The target was a transcriptional regulator with an XRE-family HTH domain from Novispirillum itersonii, or possibly one domain of it.

Target sequence: MPPAPPRNRIRLLREAQGWTQRDLAARLGCTGMTVCRYEQDDDRLYPSLIRQLAEIFACPPAEVVGFDPAPHSEGGTESSADVDKALLEQALRTAHDWLNRQNRPVDIADWAALAATLYRSSPR

Starting minibinder sequence: SGESIGEFVLRMILLKNSPELKAKSLQEKIEILARELEKQAAEDPENRDDLLEAAKMIREAKTEEELDRVFYIFVSFFIQQMLDHFRRAQ

Here is the predicted structure of the unmutated complex.
């Protein structure tokens, strides 16, 4: 039985570029087998890889991981007064779930960096 | 030898699902499957790096579920490579 479809959009983004798995692998400095594993297993993704893929695909990291936040209030961002608490909570949960699925201890700095990346790159 | 990558993948599917292999321990399954991949890599320069990576992934498996998942990834990758190659020949 094939595994359940992953949440990430790496395959979709790669196919939109017309690239084979080996084509993307060359850009990442890895094998086609490794790209195939990333496309099928969200648990293998980590923050520096997600940032590298976002750069390669010229898209936000949230699109790479398939982060689809709930609608949020109008307002400014980065200003201290108008943090979207619902979006931040969602970004924190998503980042924690991704890191917690990996077979290694969750690094708080990685968690904070990934959550901040998801929060800042969400559409407004 | 002259076994195509397609013939090799089919042979590996048959091996993985054989009664003889299913009766073996996890470590015995890992060793048999990984050695076949490593042997094939030595004879197939085009696919060498991917075959060695598959063998590495198999050797890292800790459970039957992880082994099955990695084996599926191996099959999926090479089937997709063959489909991509076939489409380009059209």
């Amino acid at each position: 039985m094939p595994p359940a479809p992953p949440r990430n959009r790496i395959r979709l983004l790669r196919e939109a570029q017309g690239w084979t798995q080996r084509d993307l692998a060359a850009r990442l400095g890895c094998t086609g087998m490794t790209v195939c594993r990333y496309e099928q297993d969200d648990d293998r993704l980590y923050p520096s890889l997600i940032r590298q893929l976002a750069e390669i695909f010229a898209c936000p990291p949230a699109e790479v991981v398939g982060f689809d936040p709930a609608p949020h209030s109008e307002g400014g961002t980065e200003s201290s007064a108008d943090v979207d608490k619902a979006l931040l909570e969602q970004a924190l949960r998503t980042a924690h779930d991704w890191l917690n699925r990996q077979n290694r201890p969750v690094d708080i700095a990685d968690w904070a960096a990934l959550a901040a990346t998801l929060y800042r790159s969400s559409p407004r | 030898s002259g076994e195509s990558i397609g013939e090799f993948v089919l042979r590996m599917i048959l091996l993985k699902n054989s009664p003889e292999l299913k009766a073996k321990s996890l470590q015995e399954k890992i060793e048999i499957l990984a050695r076949e991949l490593e042997k094939q890599a030595a004879e197939d320069p085009e696919n060498r790096d991917d075959l060695l990576e598959a063998a590495k992934m198999i050797r890292e498996a800790k459970t039957e579920e992880e082994l099955d998942r990695v084996f599926y990834i191996f099959v999926s990758f090479f089937i997709q490579q063959m489909l991509d190659h076939f489409r380009r020949a059209q």

All structures and effects on binding described here were computed, and are presumably reasonable estimates rather than measurements.

The first variant placed leucine, tryptophan and lysine in place of the binder's Phe77, Phe78 and Arg88, respectively. Predicted affinity fell sharply, and no reliable complex emerged. Phe77, in helix 5, had packed against target Gln21, Arg22, Gly32, Met33 and Cys36, a patch that leucine may cover less well. Arg88 had paired with target Asp23, while Phe78 had only grazed the target.

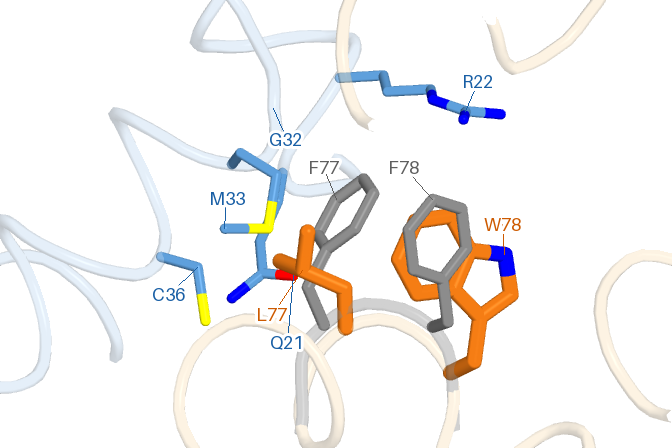
Leucine and tryptophan in place of Phe77 and Phe78, overlaid on the parent pose near target Gln21, Arg22, Gly32, Met33 and Cys36, with old side chains gray, new ones orange and target residues blue. Dashes in these pictures mark polar contacts in a single prediction; the text follows the consensus of the predictions, so the two can differ.

With glutamine in place of Asp50 and alanine in place of Gln80, predicted binding was much weaker and the pose uncertain. Asp50, in helix 4, had formed a salt bridge with target Arg22 and hydrogen bonds to the backbone of Gly32 and Met33. Glutamine lacks its charge, and alanine cannot reproduce Gln80's hydrogen bond to target Arg11.

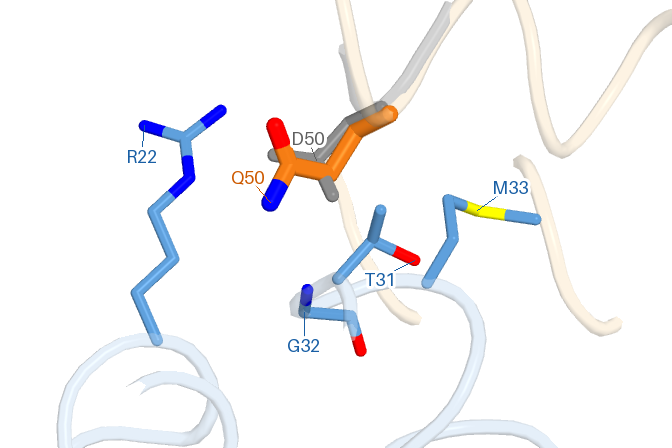
Glutamine in place of Asp50, overlaid on the parent pose near target Arg22, Gly32 and Met33.

Serine in place of Asp49 and arginine in place of Met57 were predicted to weaken binding greatly, leaving no dependable pose. Asp49 had been peripheral, but Met57 had packed against target Met33 and Arg37, where another positive charge could be repelled.

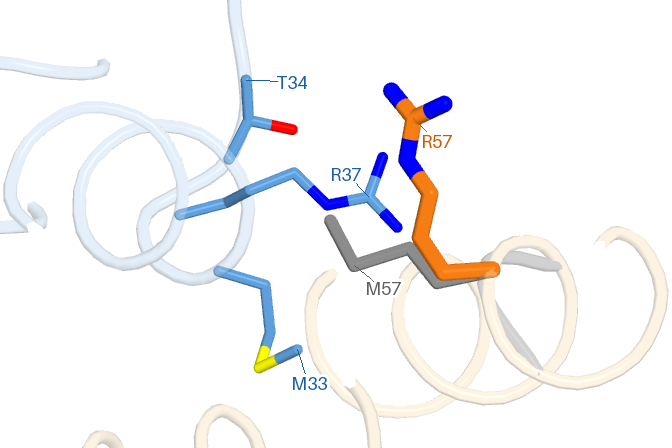
Arginine in place of Met57, overlaid on the parent pose near target Met33 and Arg37.

Leucines in place of Glu46 and Glu53 gave far lower predicted affinity and no settled complex. Glu46, in a loop, had only brushed target Arg22, whereas Glu53, in helix 4, had lain against Thr31 and Met33. That partly polar surface may favor a polar partner.

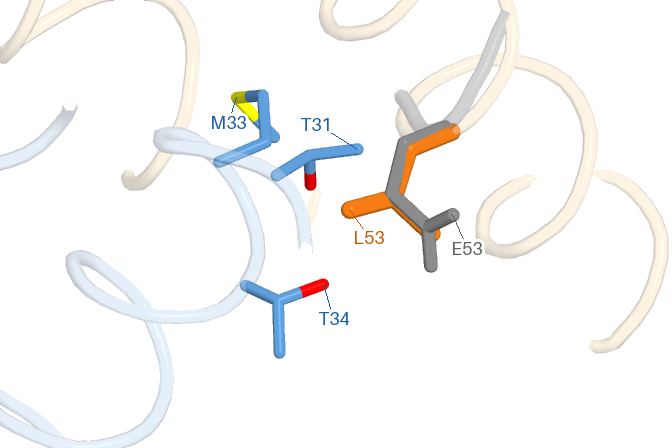
Leucine in place of Glu53, overlaid on the parent pose near target Thr31 and Met33.

When leucines stood in place of Glu53 and Ile73, predicted affinity again fell steeply and the pose was unresolved. The shared mutation cast suspicion on Leu53, although leucine's different branching could also have disturbed the packing of position 73 against target Cys36 and Arg37.

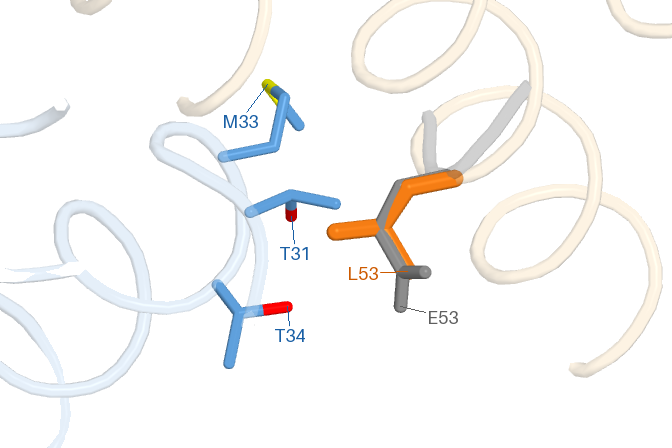
Leucine in place of Glu53, overlaid on the parent pose near target Thr31, Met33 and Thr34.

The next variant had arginine in place of the binder's Gln40, aspartate in place of Tyr72 and leucine in place of Gln81. Predicted affinity rose, and it became the parent sequence. The pose shifted, and neither Arg40 nor Asp72 held a steady target contact. Leu81 packed against target Arg22 as glutamine had, perhaps better suiting the hydrocarbon stretch of that side chain, though its contribution was not isolated.

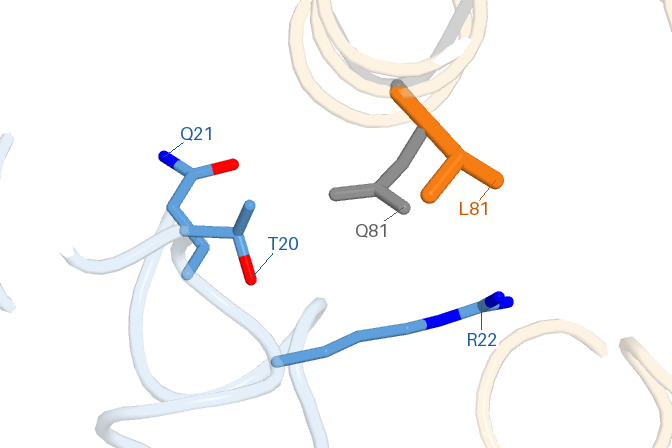
Leucine in place of Gln81, beside target Thr20, Gln21 and Arg22.

Alanines in place of Asp49 and Glu60, with glycine in place of Phe77, made predicted binding much weaker, with no trustworthy pose. Both acidic residues had been marginal contacts, so the likelier cause was glycine, which removed the broadly packed ring and tends to destabilize helices.

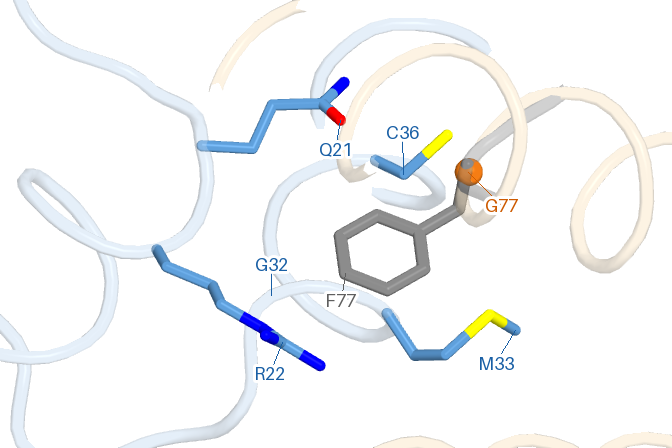
Glycine in place of Phe77, overlaid on the parent pose near target Gln21, Arg22, Gly32, Met33 and Cys36.

Another variant carried asparagine in place of Asp50, glycine in place of Ala54 and glutamate in place of Arg69. Predicted affinity dropped sharply, and the binder could not be placed reliably. Asparagine kept aspartate's size without the charge facing target Arg22, and glycine removed a methyl group from against target Met33. Arg69 had made no steady contact.

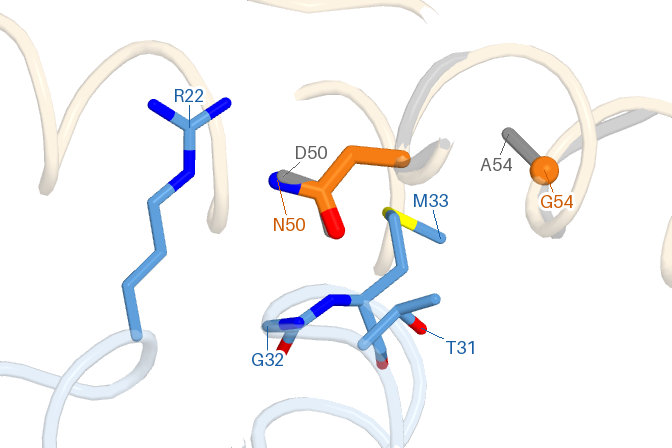
Asparagine and glycine in place of Asp50 and Ala54, overlaid on the parent pose near target Arg22, Gly32 and Met33.

Isoleucine in place of Met57, methionine in place of Ile73 and alanine in place of Leu81 lowered predicted affinity. In a shifted pose, Met73 additionally reached target Met33 and Gln40, and Glu60 paired with target Arg37. However, binder positions 57 and 74 lost their packing on Met33, and Ala81 scarcely reached Arg22, losses that apparently outweighed the gains.

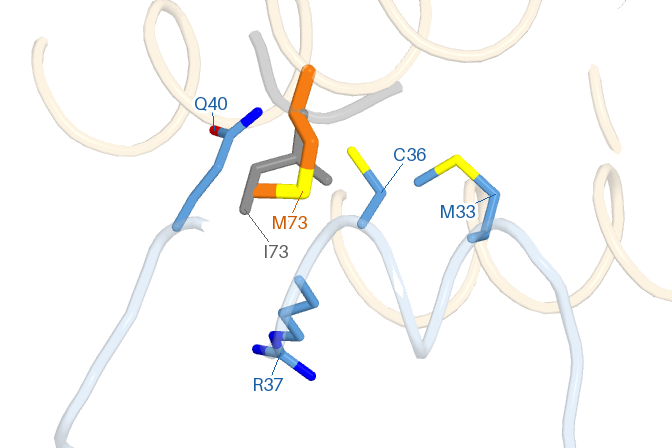
Methionine in place of Ile73, beside target Met33, Cys36, Arg37 and Gln40.

With glutamine in place of Glu46, aspartate in place of Glu53 and methionine in place of Leu81, predicted affinity was essentially unchanged, and the parent sequence was kept. As the pose shifted, Asp53 traded packing on target Met33 for hydrogen bonds to Thr31 and Thr34, a plausibly even exchange. Met81 still packed on target Arg22, and Gln46 remained peripheral.

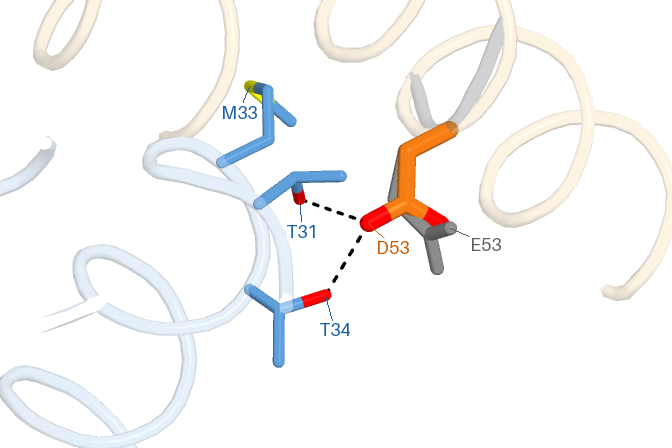
Aspartate in place of Glu53 near target Thr31, Met33 and Thr34, with the parent overlaid on the new pose.

Glutamate in place of Met57 and leucine in place of Arg88 were predicted to weaken binding substantially. The binder moved, bringing Ile73 onto target Met33, and Glu57 formed a salt bridge with target Arg37. That pairing apparently did not replace Met57's nonpolar contact with Met33. Position 88 also lost its light contact with target Thr20.

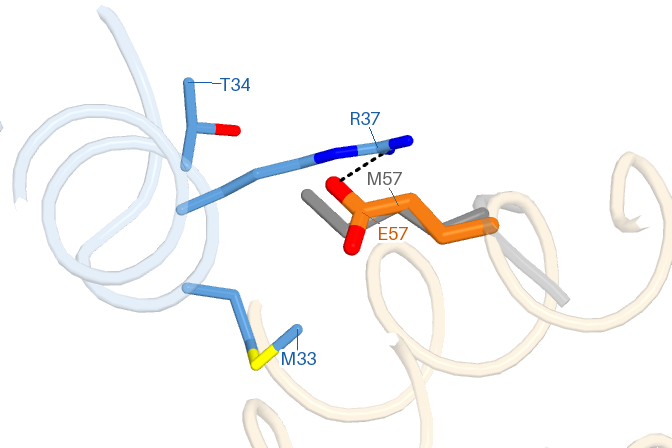
Glutamate in place of Met57, beside target Met33 and Arg37.

Lysine in place of Glu60, tyrosine in place of Phe77 and phenylalanine in place of Arg88 left predicted affinity far lower. Tyr77 kept most of the ring's contacts but hydrogen-bonded to target Arg22 instead of packing on it, suggesting a poor fit for the hydroxyl. Positions 60 and 88 lost their slight contacts, and the charge reversal near target Arg37 may also have mattered.

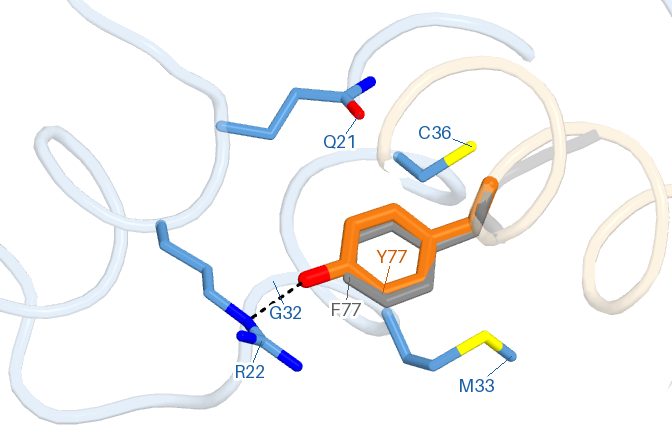
Tyrosine in place of Phe77 near target Gln21, Arg22, Gly32, Met33 and Cys36, with the parent overlaid on the new pose.

With tyrosine in place of Glu46 and proline in place of Val70, predicted binding was weaker. Both positions remained marginal, while a shifted pose paired Arg69 with target Asp41 and brought Ile73 onto target Met33. These contacts did not explain the decline, though proline may have strained helix 5.

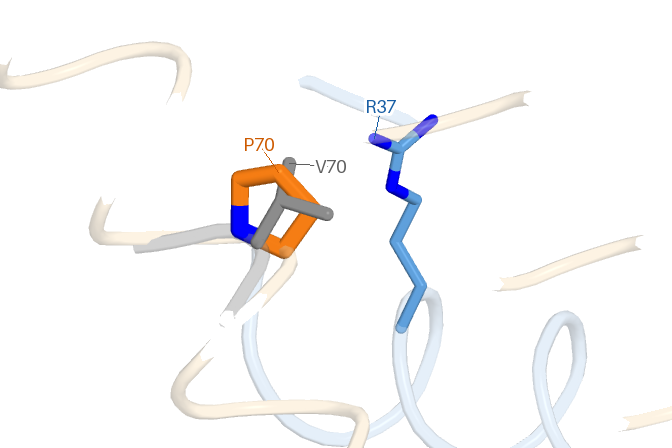
Proline in place of Val70 near target Arg37, with the parent overlaid on the new pose.

Lysines in place of Arg69 and Ile79 raised predicted affinity greatly, and this variant became the parent sequence. Lys69, in helix 5, formed a salt bridge with Asp41 in a target loop, where the parent's arginine had held no steady contact. This was a plausible source of the gain, but an indirect effect of Lys79, which lacked steady target contact, could not be excluded.

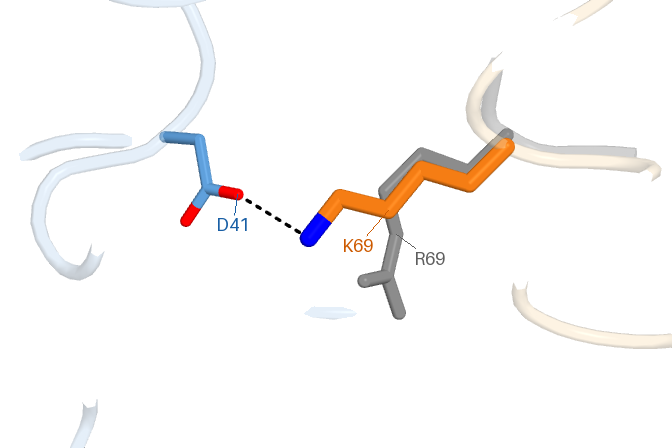
Lysine in place of Arg69, beside target Asp41.

Glycine in place of Asp50 and leucine in place of Ile73 made predicted binding far weaker, with no credible pose. Glycine removed the carboxylate that had engaged target Arg22 and the nearby backbone, while leucine reshaped the contact with Cys36 and Arg37.

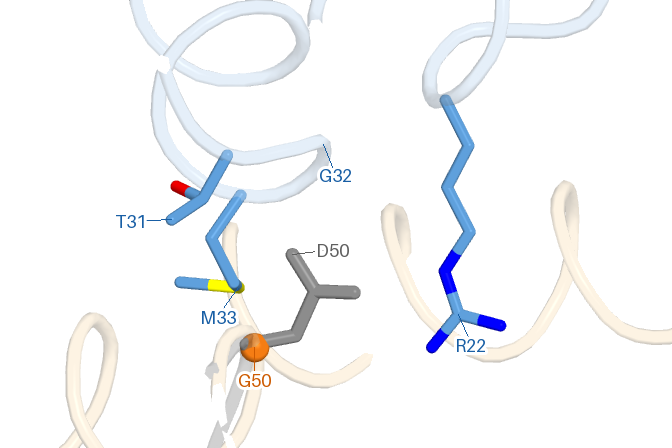
Glycine in place of Asp50, overlaid on the parent pose near target Arg22, Gly32 and Met33.

With phenylalanine in place of Asp50, histidine in place of Ile73 and leucine in place of Asp84, predicted affinity fell heavily and the complex was ill-defined. Phenylalanine could not supply Asp50's polar bonds, histidine put a polar ring at a packing position, and leucine altered the contact with target Thr20. Any of these could have contributed.

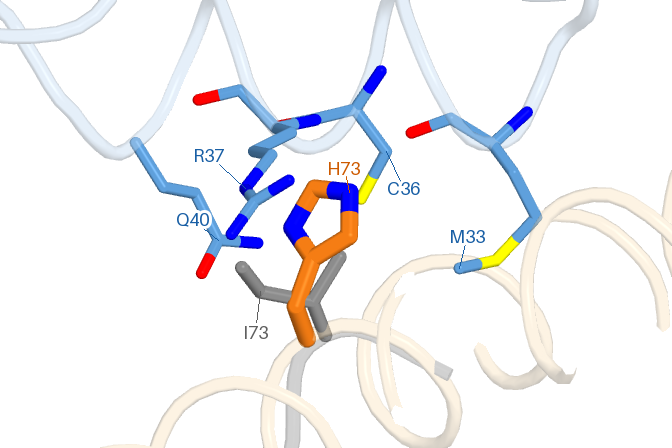
Histidine in place of Ile73, overlaid on the parent pose near target Cys36 and Arg37.

Proline in place of Lys69 and asparagine in place of Asp84 were predicted to weaken binding severely, again without a reliable pose. Proline removed the charge paired with target Asp41 and may have distorted helix 5. The change beside target Thr20 was chemically milder.

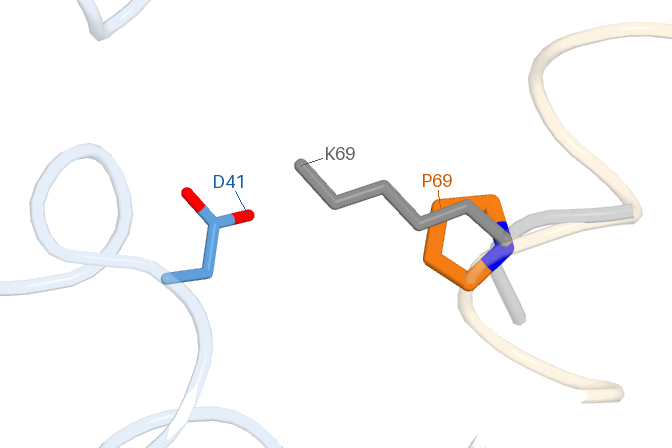
Proline in place of Lys69, overlaid on the parent pose near target Asp41.

The best design carried forward Arg40, Lys69, Asp72, Lys79 and Leu81. Its modelled interface was confident, and its predicted affinity was far higher than at the start.

Final sequence: SGESIGEFVLRMILLKNSPELKAKSLQEKIEILARELEKRAAEDPENRDDLLEAAKMIREAKTEEELDKVFDIFVSFFKQLMLDHFRRAQ

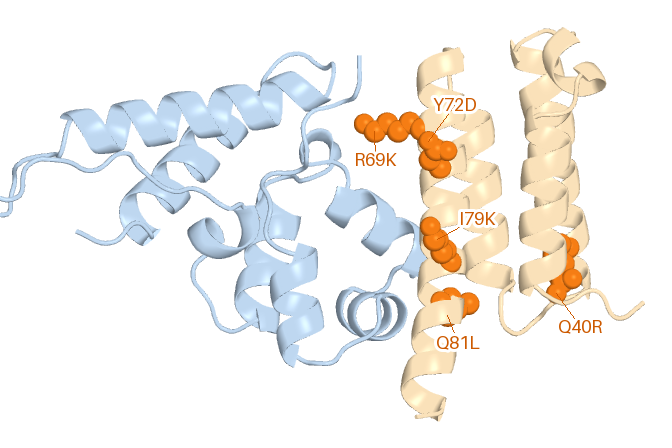
The final complex, with the target pale blue, the binder pale orange and side chains differing from the start as orange spheres.

The predictions favored a binder that presented helices 4 and 5 to the target surface around Arg22, Met33 and Arg37. Phe77 supplied broad aromatic packing, supported by nonpolar Ala54, Met57 and Phe74 against target Met33, Ile73 against Cys36 and Arg37, and leucine or methionine at position 81 against Arg22. Asp50 provided a short acidic side chain for target Arg22 and the Gly32–Met33 backbone, while position 53 accepted either acidic residue. Lys69 and Arg88 supplied positive charges for target Asp41 and Asp23. Asn47 and Ser76 hydrogen-bonded to target Arg22 and Gln40, respectively, and Asp84 rested on Thr20.

Although no mutation was tested alone, the predictions argued against replacing Asp50, Ile73 or Phe77, placing a charge at position 57 or leucine at 53, and introducing glycine or proline into the contacting helices. Added contacts were not enough when existing nonpolar packing was lost.